# Editing a nanobody against a Hyphomicrobiales GTP-binding protein

Target, a GTP-binding protein from Hyphomicrobiales (possibly a single domain): MLAFDEPLDWMAVTHWLAHLRNARGQDLLRVKGILNLRDEPAPIVIHGVHHVFHPPVALSGWPDSDRRSRIVFITRGILRAEVLELWQAVRAAA

Starting nanobody (VHH): EVQLVESGGGLVQPGGSLRLSCAASGFTFSLYFMAWFRQAPGKEREFVAESLNVLYTKYGASVVGRFTMSRDDSKNTVYLQMNSLRAEDTAVYYCAAYRIGSSNRDPDYWGQGTLVTVSS

Modelled complex:
């Protein structure tokens, strides 16, 4: 599970996930997360199964006191460092 | 002020192709589902396609396999590539937008529409 202290830029998140899917899609089995997005006060739930992403869903409120973005990746052989390195590259390009 | 401006409509023969564009302004484009709807004379408005990003695009059953929707976030623009056009595709095509945080199923914004006529 990855957690982020700062609100996330939605466009950066989508580029990040798209790059992971394009590069490692067959190894990216499930993506599940609750996001604290910049410029969106509601928590946004994302859900991907294999290479197919469902439309994001807004929740009426945060489920607990932890307001950080939290994303779970279920993968076949994708390293945590690989995922985070790509995130940093996408953020730097933003 | 939000604006959605469609273009690219026109007259085309059956089996032909046409590409529609919708330029959007006045909102944070990446946070919005962009959609195409169409309305033929005397009929209810019909869902054609929607896209949020490269990860999510959905098509109406009547157009799947023939139409392709794409987005260019750098230009705040969406496109609808219409191939293998049929007479029943004749309609006014509308661009629409709704926010990812909205619980409302209806689009927040609508364009003025662009007419597509498929006729021999």
């Amino acid at each position: 599970m990855l957690a982020f202290d700062e609100p996330l830029d939605w466009m950066a998140v989508t580029h990040w996930l798209a790059h992971l899917r394009n590069a490692r899609g067959q190894d990216l089995l499930r993506v599940k997360g609750i996001l604290n997005l910049r410029d969106e006060p509601a928590p946004i739930v994302i859900h991907g199964v294999h290479h197919v992403f469902h439309p994001p869903v807004a929740l009426s409120g945060w489920p607990d006191s932890d307001r950080r973005s939290r994303i779970v990746f279920i993968t076949r052989g994708i390293l945590r460092a690989e995922v985070l390195e790509l995130w940093q590259a996408v953020r730097a390009a933003a | 002020e939000v604006q959605l401006v469609e273009s690219g409509g026109g007259l085309v023969q059956p089996g032909g192709s046409l590409r529609l564009s919708c330029a959007a302004s006045g909102f944070t484009f990446s946070l919005y589902f962009m959609a195409w709807f169409r309305q033929a004379p005397g009929k209810e408005r019909e869902f054609v396609a929607e896209s949020l990003n490269v990860l999510y695009t959905k098509y109406g059953a009547s157009v799947v396999g023939r139409f392709t929707m794409s987005r260019d976030d750098s230009k705040n623009t969406v496109y609808l590539q219409m191939n293998s056009l049929r007479a029943e595709d004749t309609a006014v095509y509308y661009c629409a937008a709704y926010r990812i945080g909205s619980s409302n199923r209806d689009p927040d914004y609508w364009g003025q529409g662009t007419l597509v006529t498929v006729s021999s």

The target site comprised helical residues W10, M11, T14, H15, L17, A18 and R21, strand residue I44, and loop residues L37–E40, A42, F53–P56 and A58. Numbering is sequential along each chain and follows no antibody scheme.

At the start, the binder's CDR1 met target W10, M11, P55 and P56. CDR2 reached from the helical residues to target F53, P55 and P56, while CDR3 touched target W10, D39, E40 and I44.

All structures were modeled, and every statement about binding is a prediction drawn from those models, not a measurement. Each round applied an edit to the incumbent, the best design so far.

## Round 1: Y98R

Y98R, in CDR3, was predicted to improve binding. Neither tyrosine nor arginine held a steady contact with the target, so the contacts did not explain the gain. The edit was carried forward.

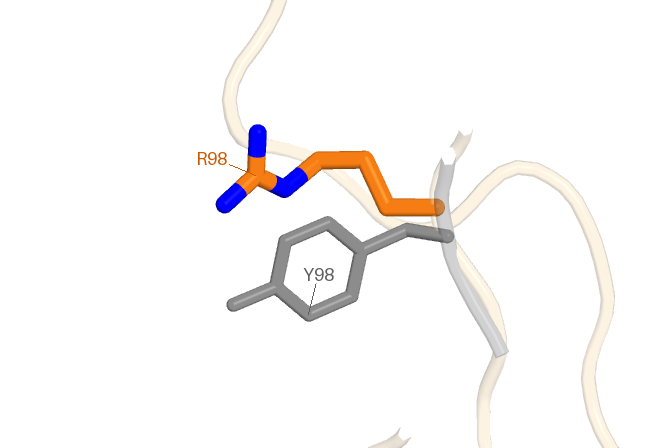
Y98R, with no target residue close enough to draw; close-ups show the old side chain in gray, the new in orange and target residues in blue. Only one of the repeated predictions is pictured each time, with dashes for its possible hydrogen bonds; a bond that most other predictions lack is treated as absent in the text.

## Round 2: Y56F

Y56F, in CDR2, was predicted to impair binding severely. The tyrosine had rested against target H54 and P55, and without its hydroxyl the binder could not be placed reliably. No hydrogen bond had been seen from that group, leaving the cause unclear. Y56 stayed.

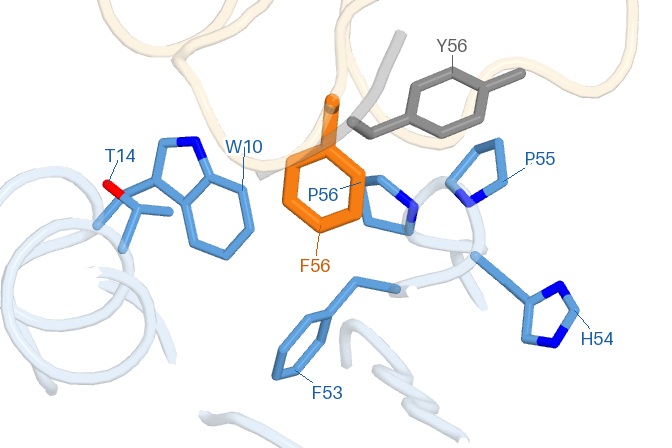
Y56F with target W10, T14 and F53–P56.

## Round 3: L31I

The CDR1 edit L31I was expected to give a weaker binder and was dropped. Isoleucine touched target W10 as leucine had, and binder framework residue D73 gained contact with target M11. Branching nearer the backbone may have fitted the tryptophan less well, although no lost contact showed this.

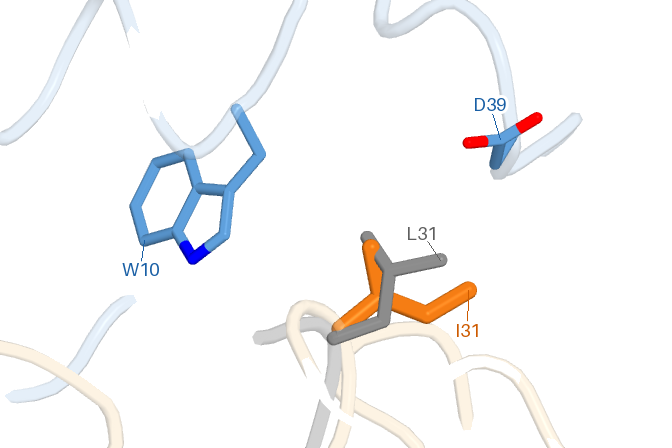
L31I with target W10 and D39.

## Round 4: Y56R

With Y56R, the design was expected to be a far weaker binder. Replacing the ring that lay against target H54 and P55 with a flexible, charged chain left no dependable model of the complex. Arginine was probably a poor substitute for tyrosine's flat surface, and the incumbent stood.

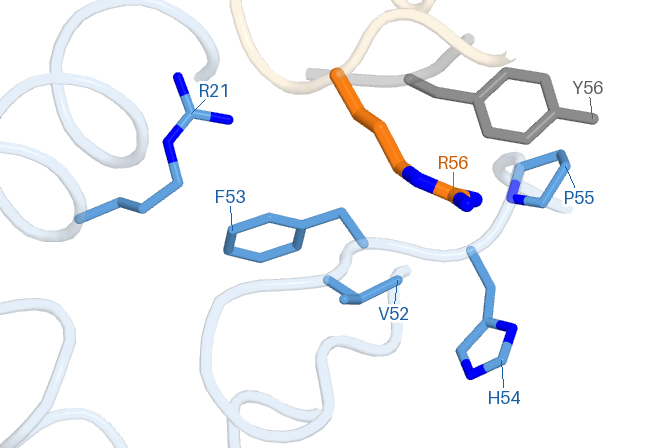
Y56R with target R21 and V52–P55.

## Round 5: F33Y

F33Y, in CDR1, was predicted to impair binding sharply. Phenylalanine had covered target P55 and P56, whereas tyrosine kept P55 and hydrogen-bonded to the P56 backbone. Binder D73 reached target M11, but binder I100 lost target W10. The new bond apparently did not make up for disturbed nonpolar packing, and F33 was kept.

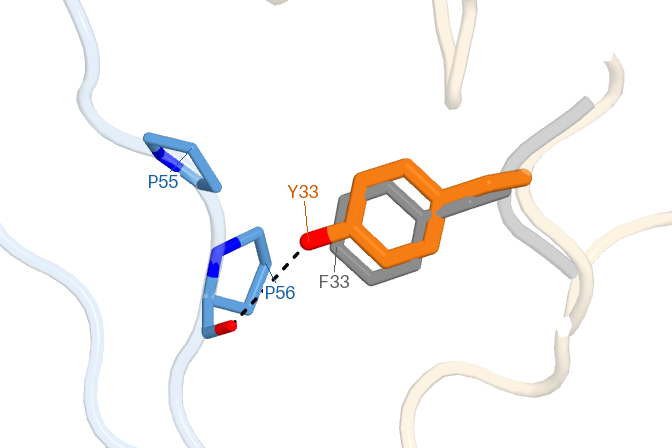
F33Y with target P55 and P56.

## Round 6: L52R

A much weaker binder was expected from L52R, in CDR2. Leucine had contacted target W10 and P56, while the arginine variant had no trustworthy binding arrangement. Burying a charge between these largely nonpolar rings was probably costly. The edit was discarded.

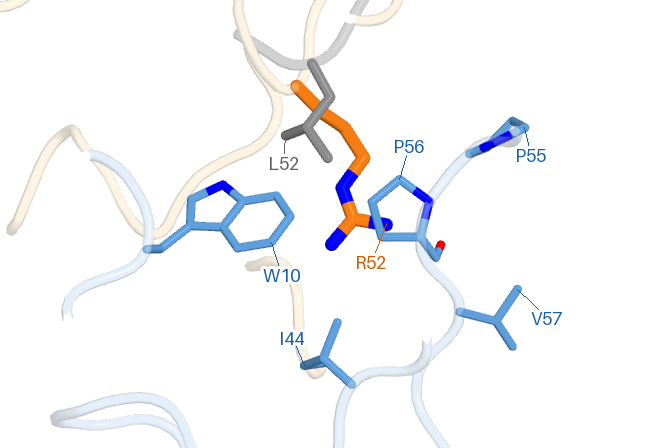
L52R with target W10, I44 and P55–V57.

## Round 7: N53Y

N53Y, also in CDR2, was predicted to impair binding. Asparagine had touched only target T14. Tyrosine spread across target M11, T14 and H15 and hydrogen-bonded to H15, so the contacts alone did not account for the loss. Its bulk may have sat awkwardly against the helix. N53 remained.

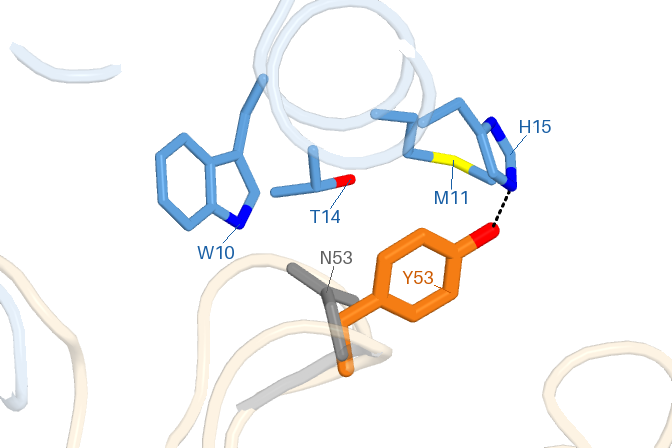
N53Y with target W10, M11, T14 and H15.

## Round 8: K58E

The CDR2 charge reversal K58E was expected to make a stronger binder. Neither side chain contacted the target steadily. Nearby, binder N53 gained a hydrogen bond to target T14, while binder V54 lost its backbone bond to target R21 and binder L55 lost T14. The benefit was presumably indirect, perhaps electrostatic. The incumbent now carried K58E/Y98R.

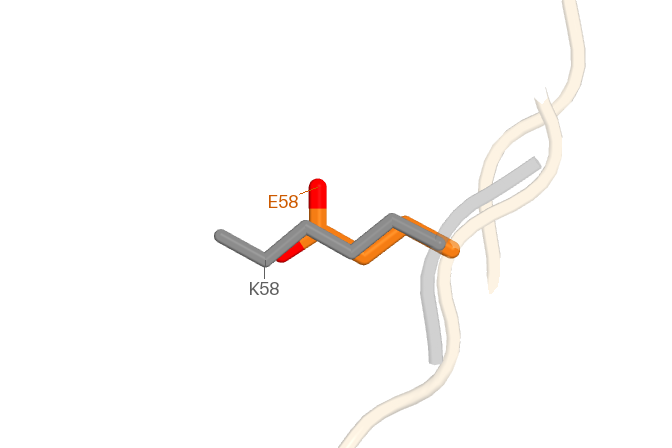
K58E, with no target residue close enough to draw.

## Round 9: Y56R

Repeated on the new incumbent, Y56R was again predicted to impair binding severely. Tyrosine had leaned on target P55, and with arginine the model once more failed to settle on a credible complex. K58E had not made the position tolerant of arginine, and Y56 was retained.

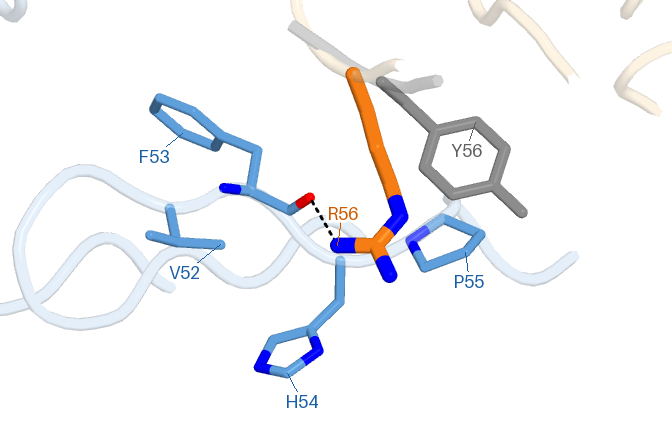
Y56R with target V52–P55.

## Round 10: L52M

L52M was predicted to improve binding. Methionine preserved leucine's contacts with target W10 and P56. Binder V54 gained target H15 and recovered its backbone bond to target R21. Binder L55 traded target A18 for T14, and binder N53 lost its hydrogen bond to T14.

Flexible like arginine but uncharged, methionine may have filled the nonpolar space while letting CDR2 settle against the helix. The incumbent became L52M/K58E/Y98R.

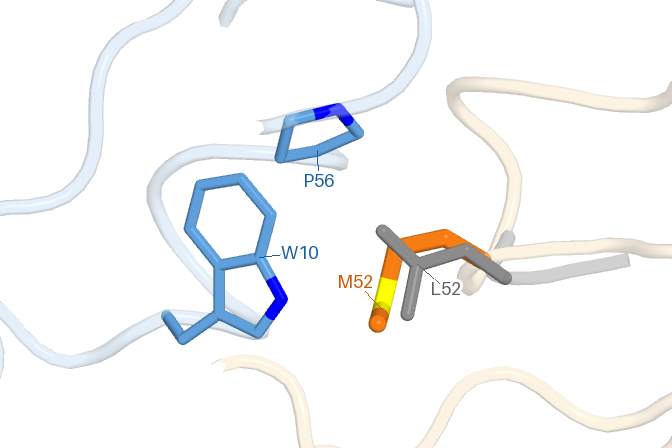
L52M with target W10 and P56.

## Round 11: Y56F

In this background, Y56F was still expected to be a much weaker binder. Phenylalanine kept tyrosine's contacts with target H54 and P55 and added W10, F53 and P56, while binder L55 gained target A18. However, binder F33 lost target P55, and binder V54 lost both target H15 and the bond to R21. The more hydrophobic ring may have shifted inward at its neighbors' expense. The edit was not kept.

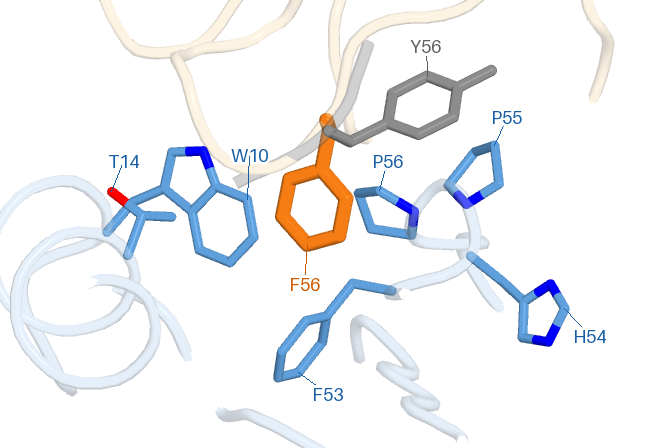
Y56F with target W10, T14 and F53–P56.

## Round 12: F33S

F33S was predicted to impair binding greatly and was dropped. Serine made no lasting contact where phenylalanine had covered target P55 and P56. Binder M52 also lost target W10, and binder I100 lost target E40 and I44. Binder V54 and L55 gained helix contacts and binder G101 formed a backbone bond with target A58, but these did not compensate. Together with F33Y, this suggested a need for a large, wholly nonpolar side chain.

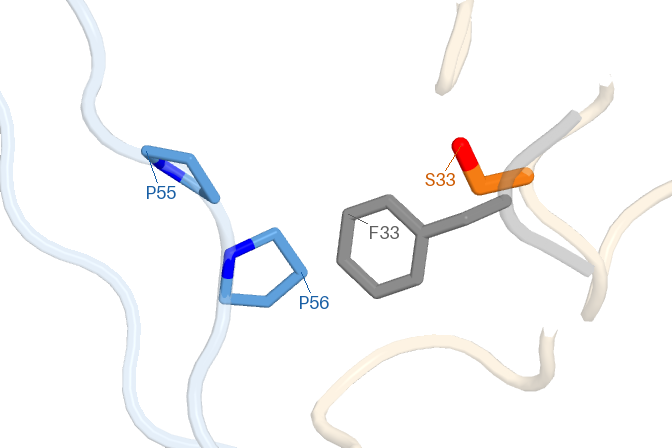
F33S with target P55 and P56.

## Round 13: N53V

N53V was expected to yield a weaker binder. Valine kept asparagine's contact with target T14 and added W10 and M11, and binder V54 also reached T14. As with tyrosine, broader contact did not help, hinting that a compact polar residue suited this spot. The incumbent was unchanged.

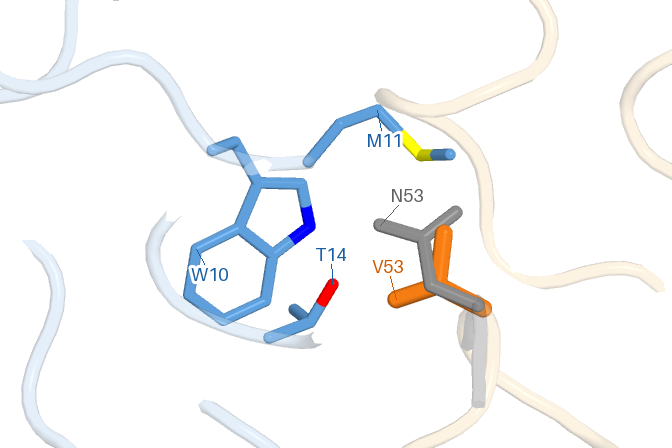
N53V with target W10, M11 and T14.

## Round 14: N53Y

On its second attempt, N53Y was predicted to impair binding, this time heavily. Tyrosine added target M11 to the existing T14 contact but formed no bond to H15. Binder L55 gained target W10, while binder S30 and D73 both lost M11, suggesting that the ring displaced them. N53 again stayed.

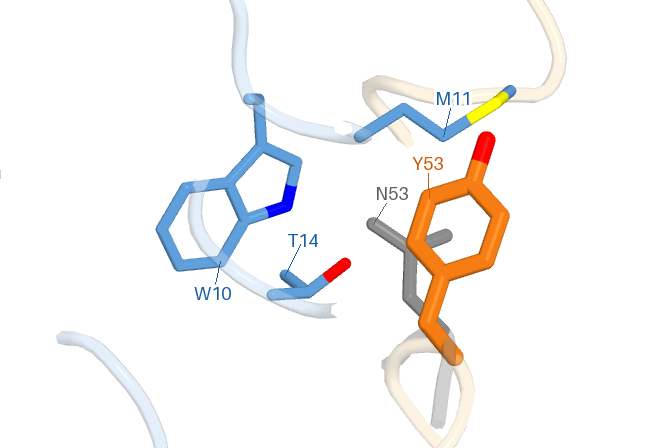
N53Y with target W10, M11 and T14.

## Round 15: L31R

L31R was expected to produce a far weaker binder. Leucine had lain against target W10 and D39, and arginine gave up both for a hydrogen bond to the target R38 backbone. Binder I100 lost target E40, although binder L55 gained target A18. No salt bridge formed with the nearby acidic residues, and the lost tryptophan packing was a likely cost. L31 was kept.

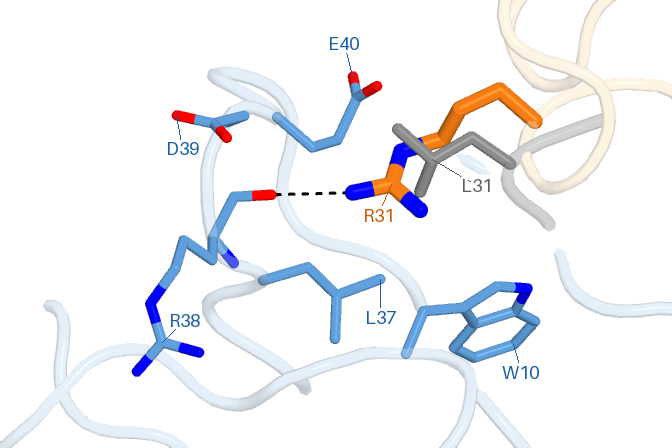
L31R with target W10 and L37–E40.

## Round 16: I100L

I100L, in CDR3, was predicted to leave binding about the same. Leucine retained isoleucine's contacts with target W10, I44 and P56 but not E40, and binder N53 regained its hydrogen bond to target T14. This nonpolar patch appeared to accept either isomer. The incumbent kept I100.

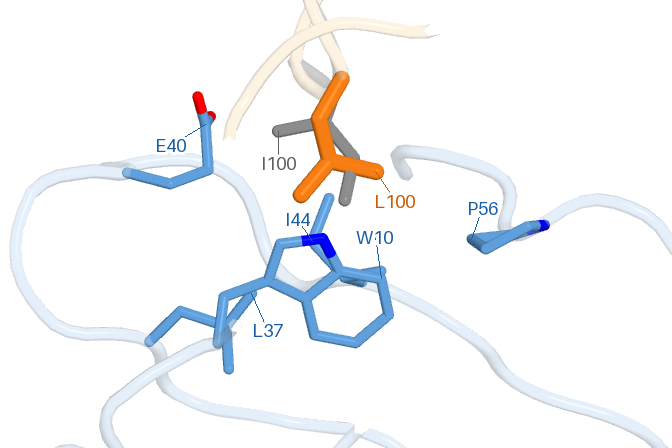
I100L with target W10, L37, E40, I44 and P56.

## Final design

The best design was L52M/K58E/Y98R. It had a confidently modeled interface and was expected to be a far stronger binder than the starting nanobody.

Final sequence: EVQLVESGGGLVQPGGSLRLSCAASGFTFSLYFMAWFRQAPGKEREFVAESMNVLYTEYGASVVGRFTMSRDDSKNTVYLQMNSLRAEDTAVYYCAARRIGSSNRDPDYWGQGTLVTVSS

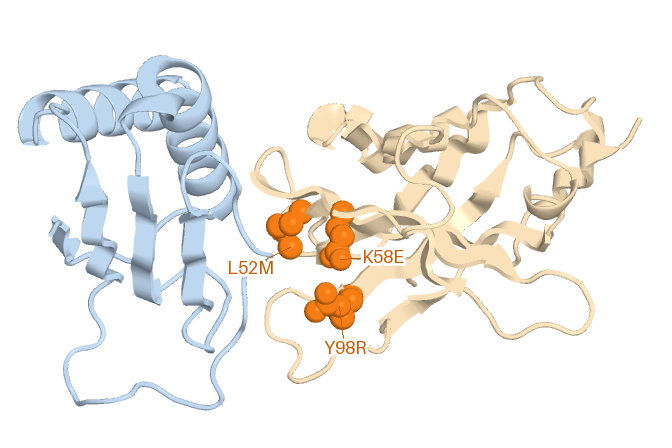
The whole final complex, with the target pale blue, the binder pale orange and side chains that differ from the start as orange spheres.

## What the predictions favored

The predictions favored nonpolar cover over target W10, I44, P55 and P56. On the binder, this meant leucine at 31, phenylalanine at 33, methionine over leucine at 52, and isoleucine or leucine at 100. Position 56 needed tyrosine, hydroxyl included, beside target H54 and P55, and position 53 did best with the small, polar asparagine against target T14.

Binder V54 and L55 lay along the helix with backbone bonds to target R21, and binder R99 bonded to the target D39 backbone and formed a salt bridge with E40. These positions were never edited, so their preferences remained untested. Binder E58 and R98 were favored without steady target contact.

The models argued against arginine at binder positions 31, 52 and 56, isoleucine at 31, tyrosine or serine at 33, valine or tyrosine at 53, and phenylalanine at 56. Extra contacts at an edited residue were a poor guide to predicted binding, especially when neighboring residues lost theirs.